The target is BtpA from Thermoproteota, a protein annotated as a photosystem I assembly factor; the sequence used here may be just one domain of it. The binding site is a patch of helices and loops that includes the start of the chain, and the binder is a nanobody, numbered sequentially along its chain. Every structure and outcome here comes from computation, with nothing measured.

Target sequence: MRELLAIEGKPVIGVVHLPPLPGSPRFSGNLEDVIERAVSDAKALEEGGVDAVIVENYGDAPFAVRVREPETIAAMTVVVREVVRSVSIPVGVSLLRNSGPEAVAVAYASGAAFIRVNALCEARVAPEGILEPVAREVELKRRLLGWKGLVLADIDVKHSLPLGEGYNPRLAAREVLHRCKPDALVVTGARTGEAPEPGYVAVIREAVPHAKLLLGSGVTPDNIRLYWRLVDGFIVGSYFKKDGVTTNPVDPQRVERLMRIVERLRQG

Starting nanobody: EVQLVESGGGLVQTGDSLRLSCAASGSIFDNRLFAWFRQAPGKQRELVARVNSVGHAVYADFAKVRFTISRDTAKQTVYLQMSSLRPEDTAVYYCAVFVGPDIYWGQGTQVTVSS

The predicted pose of the binder on its target:
Amino acid sequence: MRELLAIEGKPVIGVVHLPPLPGSPRFSGNLEDVIERAVSDAKALEEGGVDAVIVENYGDAPFAVRVREPETIAAMTVVVREVVRSVSIPVGVSLLRNSGPEAVAVAYASGAAFIRVNALCEARVAPEGILEPVAREVELKRRLLGWKGLVLADIDVKHSLPLGEGYNPRLAAREVLHRCKPDALVVTGARTGEAPEPGYVAVIREAVPHAKLLLGSGVTPDNIRLYWRLVDGFIVGSYFKKDGVTTNPVDPQRVERLMRIVERLRQG
Amino acid sequence: EVQLVESGGGLVQTGDSLRLSCAASGSIFDNRLFAWFRQAPGKQRELVARVNSVGHAVYADFAKVRFTISRDTAKQTVYLQMSSLRPEDTAVYYCAVFVGPDIYWGQGTQVTVSS
């Protein structure tokens, strides 16, 4: 998996946005339908040429800060396992809102290769509450289970504010890398589907020139060129969905359109 | 049990072509991401190319014009076709398969390109 982030072609990670899971507020009572949707979406992403997929419990809104329900963790594990069995590309786990330690457990049990953690090494104020850094617990869980996958860490994550004033993105990026040592940093805009300003990404790039940096929201065919030289890869969610609506199924034609542009950019 | 067996390496001259093969044992071949990596003396191992189960390939910059990765499901084999070889392509070439967070490596095959 470390070699995934070293790919000079700048990996594209497609997001499988799940319908509500058991134990979440809007679950409508059919786990088999969730599995079927997840597998179908993952296959469409792979067929379109993405380099990896990440499975995210997006439908579980409004989220807990940490998922506590055993039924949700169990269901997520089954869903991710079925995705792992269905595609050849690496599969990741994103357990919203900040369930990093639980995501390690899910990844271990399902055979997933990486996790994404919204507040690994930062404290944030969010609609879900205060997101506390989970890096220590993530590292202890990784050691307990012997899980060797990658940790992708958001900084200044979407849908949140810094805890306190005077957030310094240069200092934050350096501190997260030095203190918590994620395998990559993820930079997002303010909301799902919004890209960060290219100038903001450039500030972070300059502060951490040798780190792996991923763009984690708002990527489209129209804007990907603005970021191509600033980042080492992309996490693409909303654009790949039918009509660009995050809760819709993956649209194979949209995957193909973006990946054709990516192929051209990889060539030079 | 994962077993990868590389073959096709050897000594060649600048400008020659060479085809590496990676035979995968058991049921490991189906629905897996395969890659070729190389390691020159004193250097870190680096990606050459990878291919997913549906045939999509990604190449390192040095490889994207001169090298082609492919897979043959009937033979359960992954290939690296190398053309216009240069002395700087001299390295041990490793086949790899990705299984969850783990990477399984072949033993490697030596490619030596003389001037």

## Step 1: R32Y

The binder's Arg32, in CDR1, only grazes target Ser88. How should R32Y compare with the starting design?

Binding is likely impaired. Tyrosine also just brushes Ser88, and binder Asn31 gains a backbone hydrogen bond to that serine, so the contacts leave the loss unexplained.

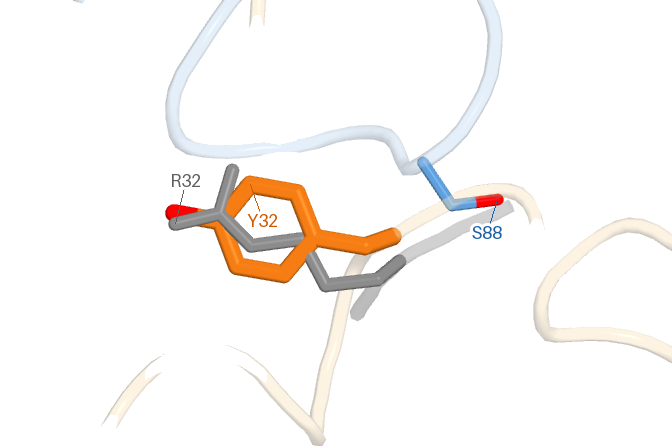
R32Y beside target Ser88, with the old side chain gray, the new one orange and target residues blue. These views use one predicted model apiece and draw its polar contacts as dashes; the discussion ignores those that don't recur across predictions.

## Step 2: N31F

Binder Asn31, also in CDR1, hydrogen-bonds to the backbone of target Arg85 and Ser88 and rests against Val87 and Ser88. Would N31F give a firmer hold?

No, the predicted hold is looser. Phe31 has only a backbone-to-backbone bond with Ser88. Its ring cannot replace the amide's hydrogen bonds and apparently finds no packing to compensate.

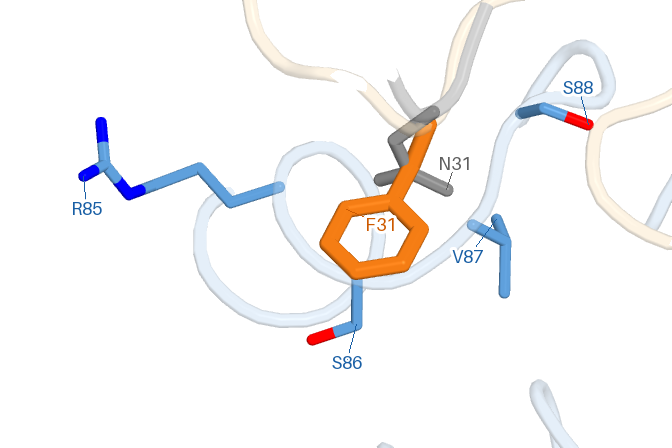
N31F with target Arg85, Ser86, Val87 and Ser88.

## Step 3: R32K/N52T

Binder Arg32 grazes target Ser88, while Asn52 in CDR2 lies against target Ile89. Suppose we introduce R32K/N52T: what happens to binding?

It is predicted to improve, and both edits are carried forward. The new residues keep the same partners. Binder Asn31 gains a hydrogen bond to the target's Ser86 backbone, while binder Lys64 loses one to Gln267. Threonine's methyl group may suit the nonpolar Ile89, but neither edit can be credited alone.

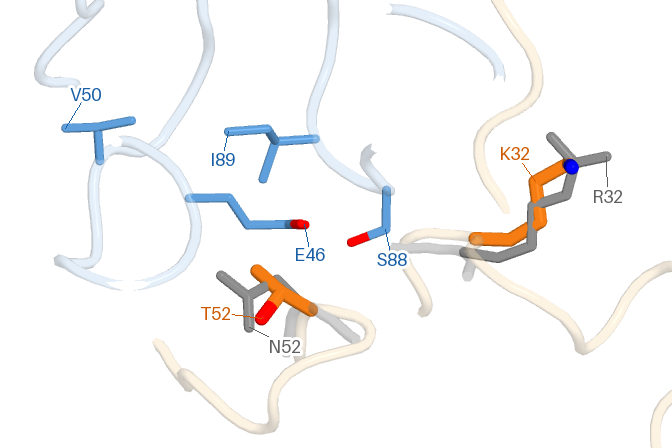
R32K/N52T with target Glu46, Val50, Ser88 and Ile89.

## Step 4: F98Y

In the binder's CDR3, Phe98 sits against target Glu3 and Leu4. What should we expect of F98Y, relative to the best design so far?

Binding likely improves, so the edit stays. Tyr98 touches target Met1, Leu4 and Pro90. Binder Leu33 shifts from Pro90 to Ser88 and Ile89, while binder Asn31 loses Ser86 and Val87. The hydroxyl shows no hydrogen bond, so the gain may come from how the ring and its neighbours settle on this nonpolar patch.

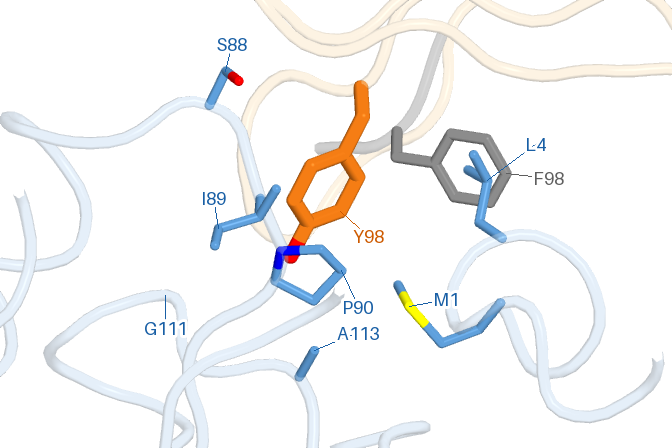
F98Y with target residues including Met1, Leu4, Ile89 and Pro90.

## Step 5: I103L

Binder Ile103, in CDR3, leans on target Leu4. Would I103L tighten the grip?

Yes, the modelled grip is firmer, and this becomes the best design so far. Leu103 still meets Leu4, but binder Leu47 and Val58 now reach target Ile7, and Tyr98 reaches Ile89, as some framework contacts with Glu3 and Leu4 lapse. Moving the side chain's branch point may let the surfaces fit more closely.

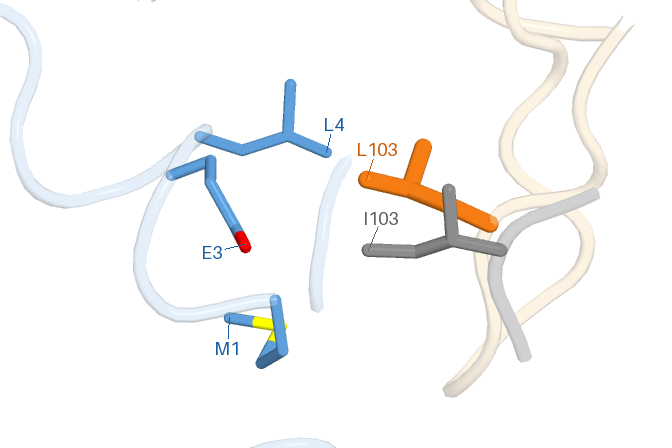
I103L with target Met1, Glu3 and Leu4.

## Step 6: R50N

Binder Arg50, in CDR2, lies along target Ile7 and forms a salt bridge with Asp51. Suppose we make R50N: how does binding respond?

It probably weakens. Asn50 only skims target Leu4 and Ile7. Short and neutral, it gives up both the charge pairing and the packing, which plausibly explains the loss.

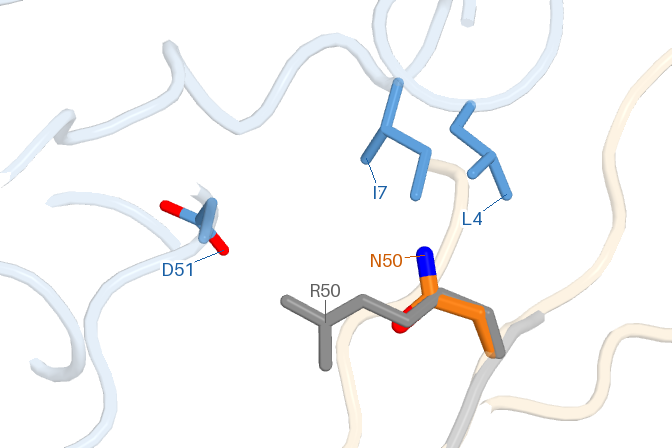
R50N with target Leu4, Ile7 and Asp51.

## Step 7: S53A

Binder Ser53, in CDR2, hydrogen-bonds to target Ser88 through both side chain and backbone. What is the expected outcome of S53A?

Binding is likely comparable, and the best design so far keeps serine. Ala53 retains the backbone bond, suggesting that the hydroxyl adds little. A polar group that bonds equally well with water often contributes little at an interface.

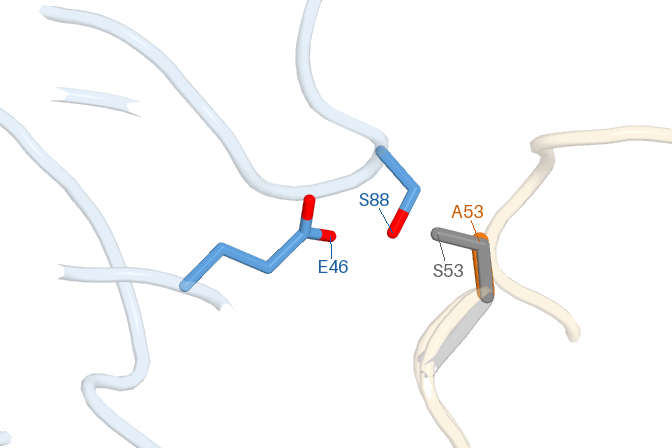
S53A with target Glu46 and Ser88.

## Step 8: V54T/Y98F

Binder Val54, in CDR2, touches target Glu46, and Tyr98 covers target Leu4, Ile89 and Pro90. Would the nanobody hold more firmly with V54T/Y98F?

No, it is predicted to hold less firmly. Thr54 touches Glu46 and Glu47, Phe98 keeps the same partners, and binder Ser53 gains a hydrogen bond to Glu46. These contacts do not explain the decline. Step 4 makes the return to phenylalanine a suspect, though V54T may contribute.

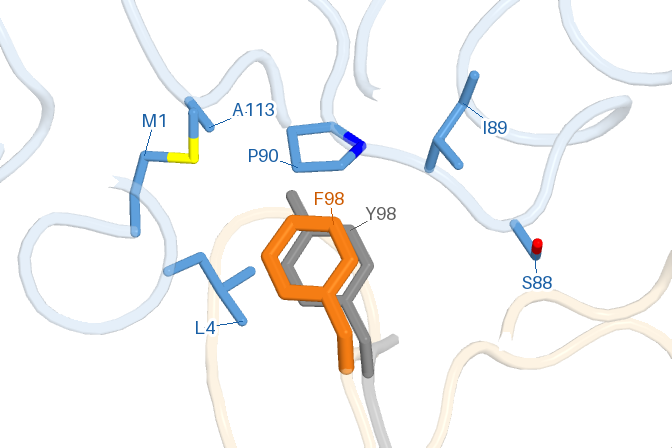
The Y98F edit with target residues including Leu4, Ile89 and Pro90.

## Step 9: S53T

Return to binder Ser53 and its side-chain and backbone bonds with target Ser88. What would S53T do?

It would probably weaken binding. Thr53 keeps the backbone bond and presses against Ser88, but the side-chain bond is gone. Since alanine loses that bond harmlessly, the branched shape is the likelier problem.

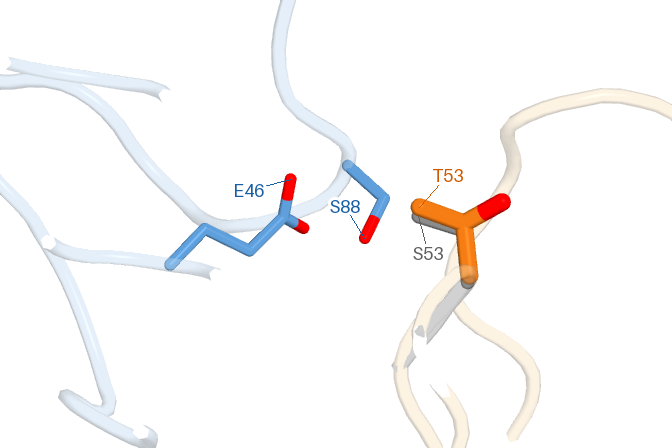
S53T with target Glu46 and Ser88.

## Step 10: H56T/Y98H

Binder His56, in CDR2, hydrogen-bonds to the target's Glu47 backbone and rests on Gly49; Tyr98 lies over target Leu4, Ile89 and Pro90. How should H56T/Y98H compare with the best design so far?

Binding is likely much impaired. Thr56 loses the bond and only brushes Glu46 and Gly49. His98 trades Ile89 for Met1, and binder Pro101 leaves target Ala113. Threonine may be too short and histidine too polar, but their shares cannot be separated.

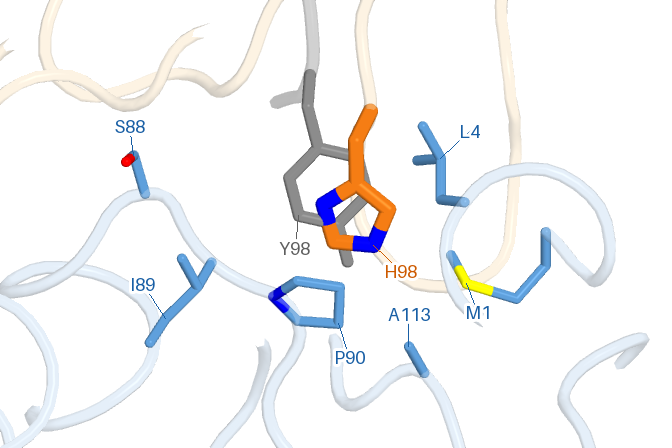
The Y98H edit with target residues including Met1, Leu4, Ile89 and Pro90.

## Step 11: Y98Q/P101E

In the binder's CDR3, Tyr98 meets target Leu4, Ile89 and Pro90, and Pro101 meets Gly111 and Ala113. Would Y98Q/P101E strengthen the hold?

No, the computed hold is far weaker. Gln98 touches only target Leu5, Glu101 hydrogen-bonds to target Trp147, and binder Leu47 and Val58 lose Ile7. Replacing these rings with flexible polar chains seems to cost more packing than the new bond repays.

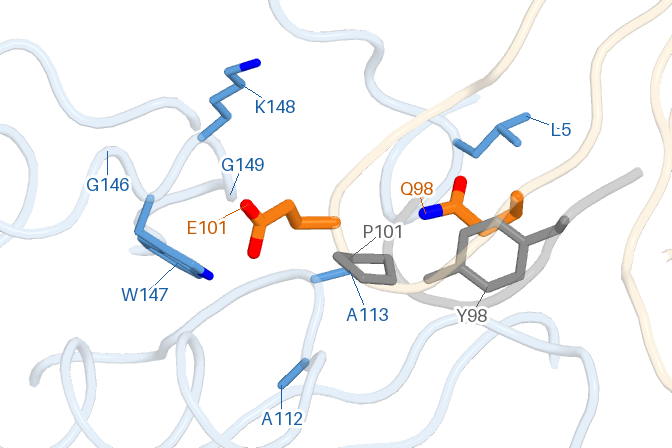
Y98Q/P101E with target residues including Leu5, Ala113 and Trp147.

## Step 12: V58Y

Binder Val58, in CDR2, rests on target Ile7. Suppose we introduce V58Y: what becomes of binding?

Probably little changes, and valine stays. Tyr58 reaches target Gly9 and Arg266 instead, while binder Arg50 gains Leu4 and Leu47 loses Ile7. The gains and losses appear to cancel.

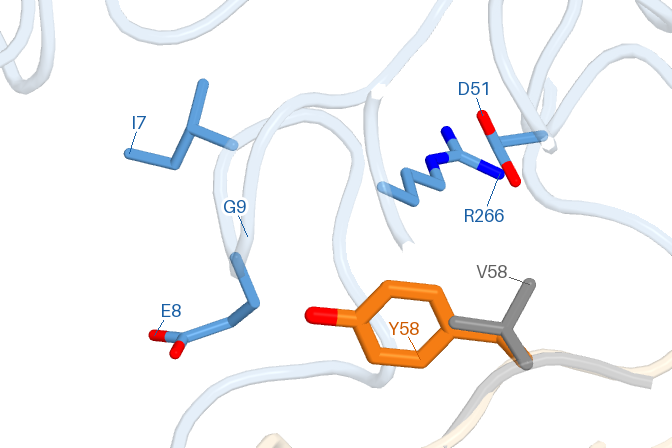
V58Y with target residues including Ile7, Gly9 and Arg266.

## Step 13: P101Y/L103I

Binder Pro101 sits on target Gly111 and Ala113, and Leu103 on target Leu4. What do we expect from P101Y/L103I?

Predicted binding falls sharply. Tyr101 adds target Ala112, Trp147 and Lys148, Ile103 adds Glu3, and binder Tyr98 bonds to the Glu3 backbone. Yet binder Leu33 and Tyr98 lose Ile89, and Leu47 loses Ile7. Contacts at the edge may have come at the centre's expense. L103I undoes step 5, so the blame need not fall on P101Y alone.

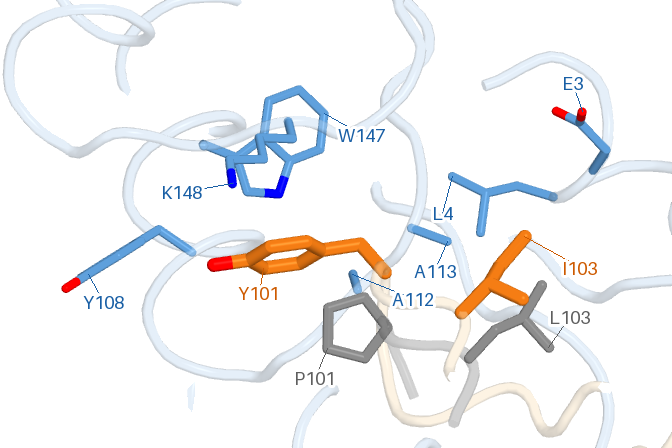
P101Y/L103I with target residues including Glu3, Leu4, Ala113 and Trp147.

## Step 14: T52I/G100L

Binder Thr52 touches target Ile89, while Gly100 in CDR3 just grazes target Gly111. Would T52I/G100L make the binder hold tighter?

No, binding is predicted to be far weaker. The complex cannot be modelled reliably, so there are no new contacts to read. Either larger side chain might crowd the interface, or CDR3 might need glycine's flexibility.

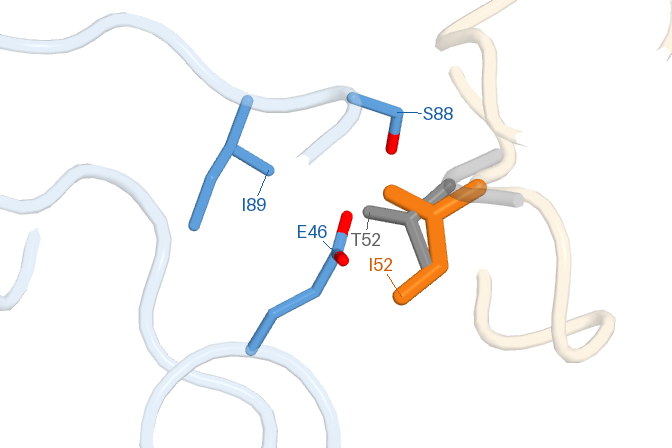
The T52I edit, with the variant laid onto the earlier design's pose, near target Glu46, Ser88 and Ile89.

## Step 15: N31D

Binder Asn31 now hydrogen-bonds to the backbone of target Arg85. Suppose we make N31D: does binding change?

Probably very little, and asparagine stays. Asp31 loses the bond and only skims target Ser88, so that bond seems dispensable here. The loss with phenylalanine, in an earlier design, may therefore owe something to bulk or nonpolar character.

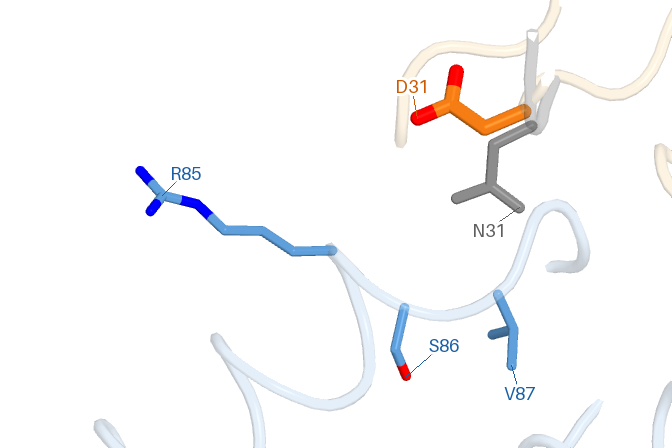
N31D with target Arg85, Ser86 and Val87.

## Step 16: L33Y

Binder Leu33, in CDR1, nestles against target Leu4, Ser88 and Ile89. How should L33Y compare with the best design so far?

Binding is likely far worse. Tyr33 keeps those partners and adds Pro90, but binder Arg50 now lies near the similarly charged target Arg266. The larger ring may shift the binder unfavourably, despite touching more of the target.

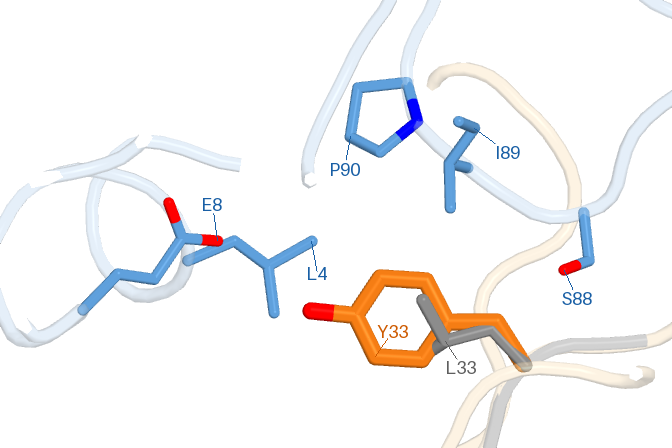
L33Y with target Leu4, Glu8, Ser88, Ile89 and Pro90.

## What this target favors

The best design overall comes from step 5 and carries R32K/N52T/F98Y/I103L. It is predicted to bind far better than the start, with a confidently modelled interface.

Final nanobody: EVQLVESGGGLVQTGDSLRLSCAASGSIFDNKLFAWFRQAPGKQRELVARVTSVGHAVYADFAKVRFTISRDTAKQTVYLQMSSLRPEDTAVYYCAVYVGPDLYWGQGTQVTVSS

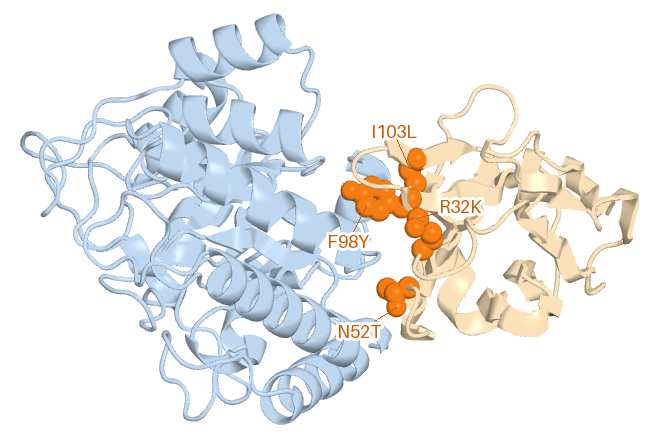
The final complex, with the target pale blue, the binder pale orange and side chains that differ from the start as orange spheres.

The predictions favor close packing on the target's nonpolar Leu4, Ile7, Ile89 and Pro90. On the binder, that means leucine at 33 and 103 and tyrosine at 98, supported by Leu47, Thr52 and Val58. They also favor a long, positive side chain at binder position 50 to pair with target Asp51, a small unbranched one at 53, and a small polar one at 31. Binder His56, Gly100 and Pro101 seem worth keeping, though each was changed only alongside another edit.

The predictions argue against aromatic rings at binder positions 31 to 33, branching at 53, and combinations that put histidine or glutamine at 98. Extra contacts alone are a poor guide, especially when they come at the cost of packing on target Ile7 and Ile89.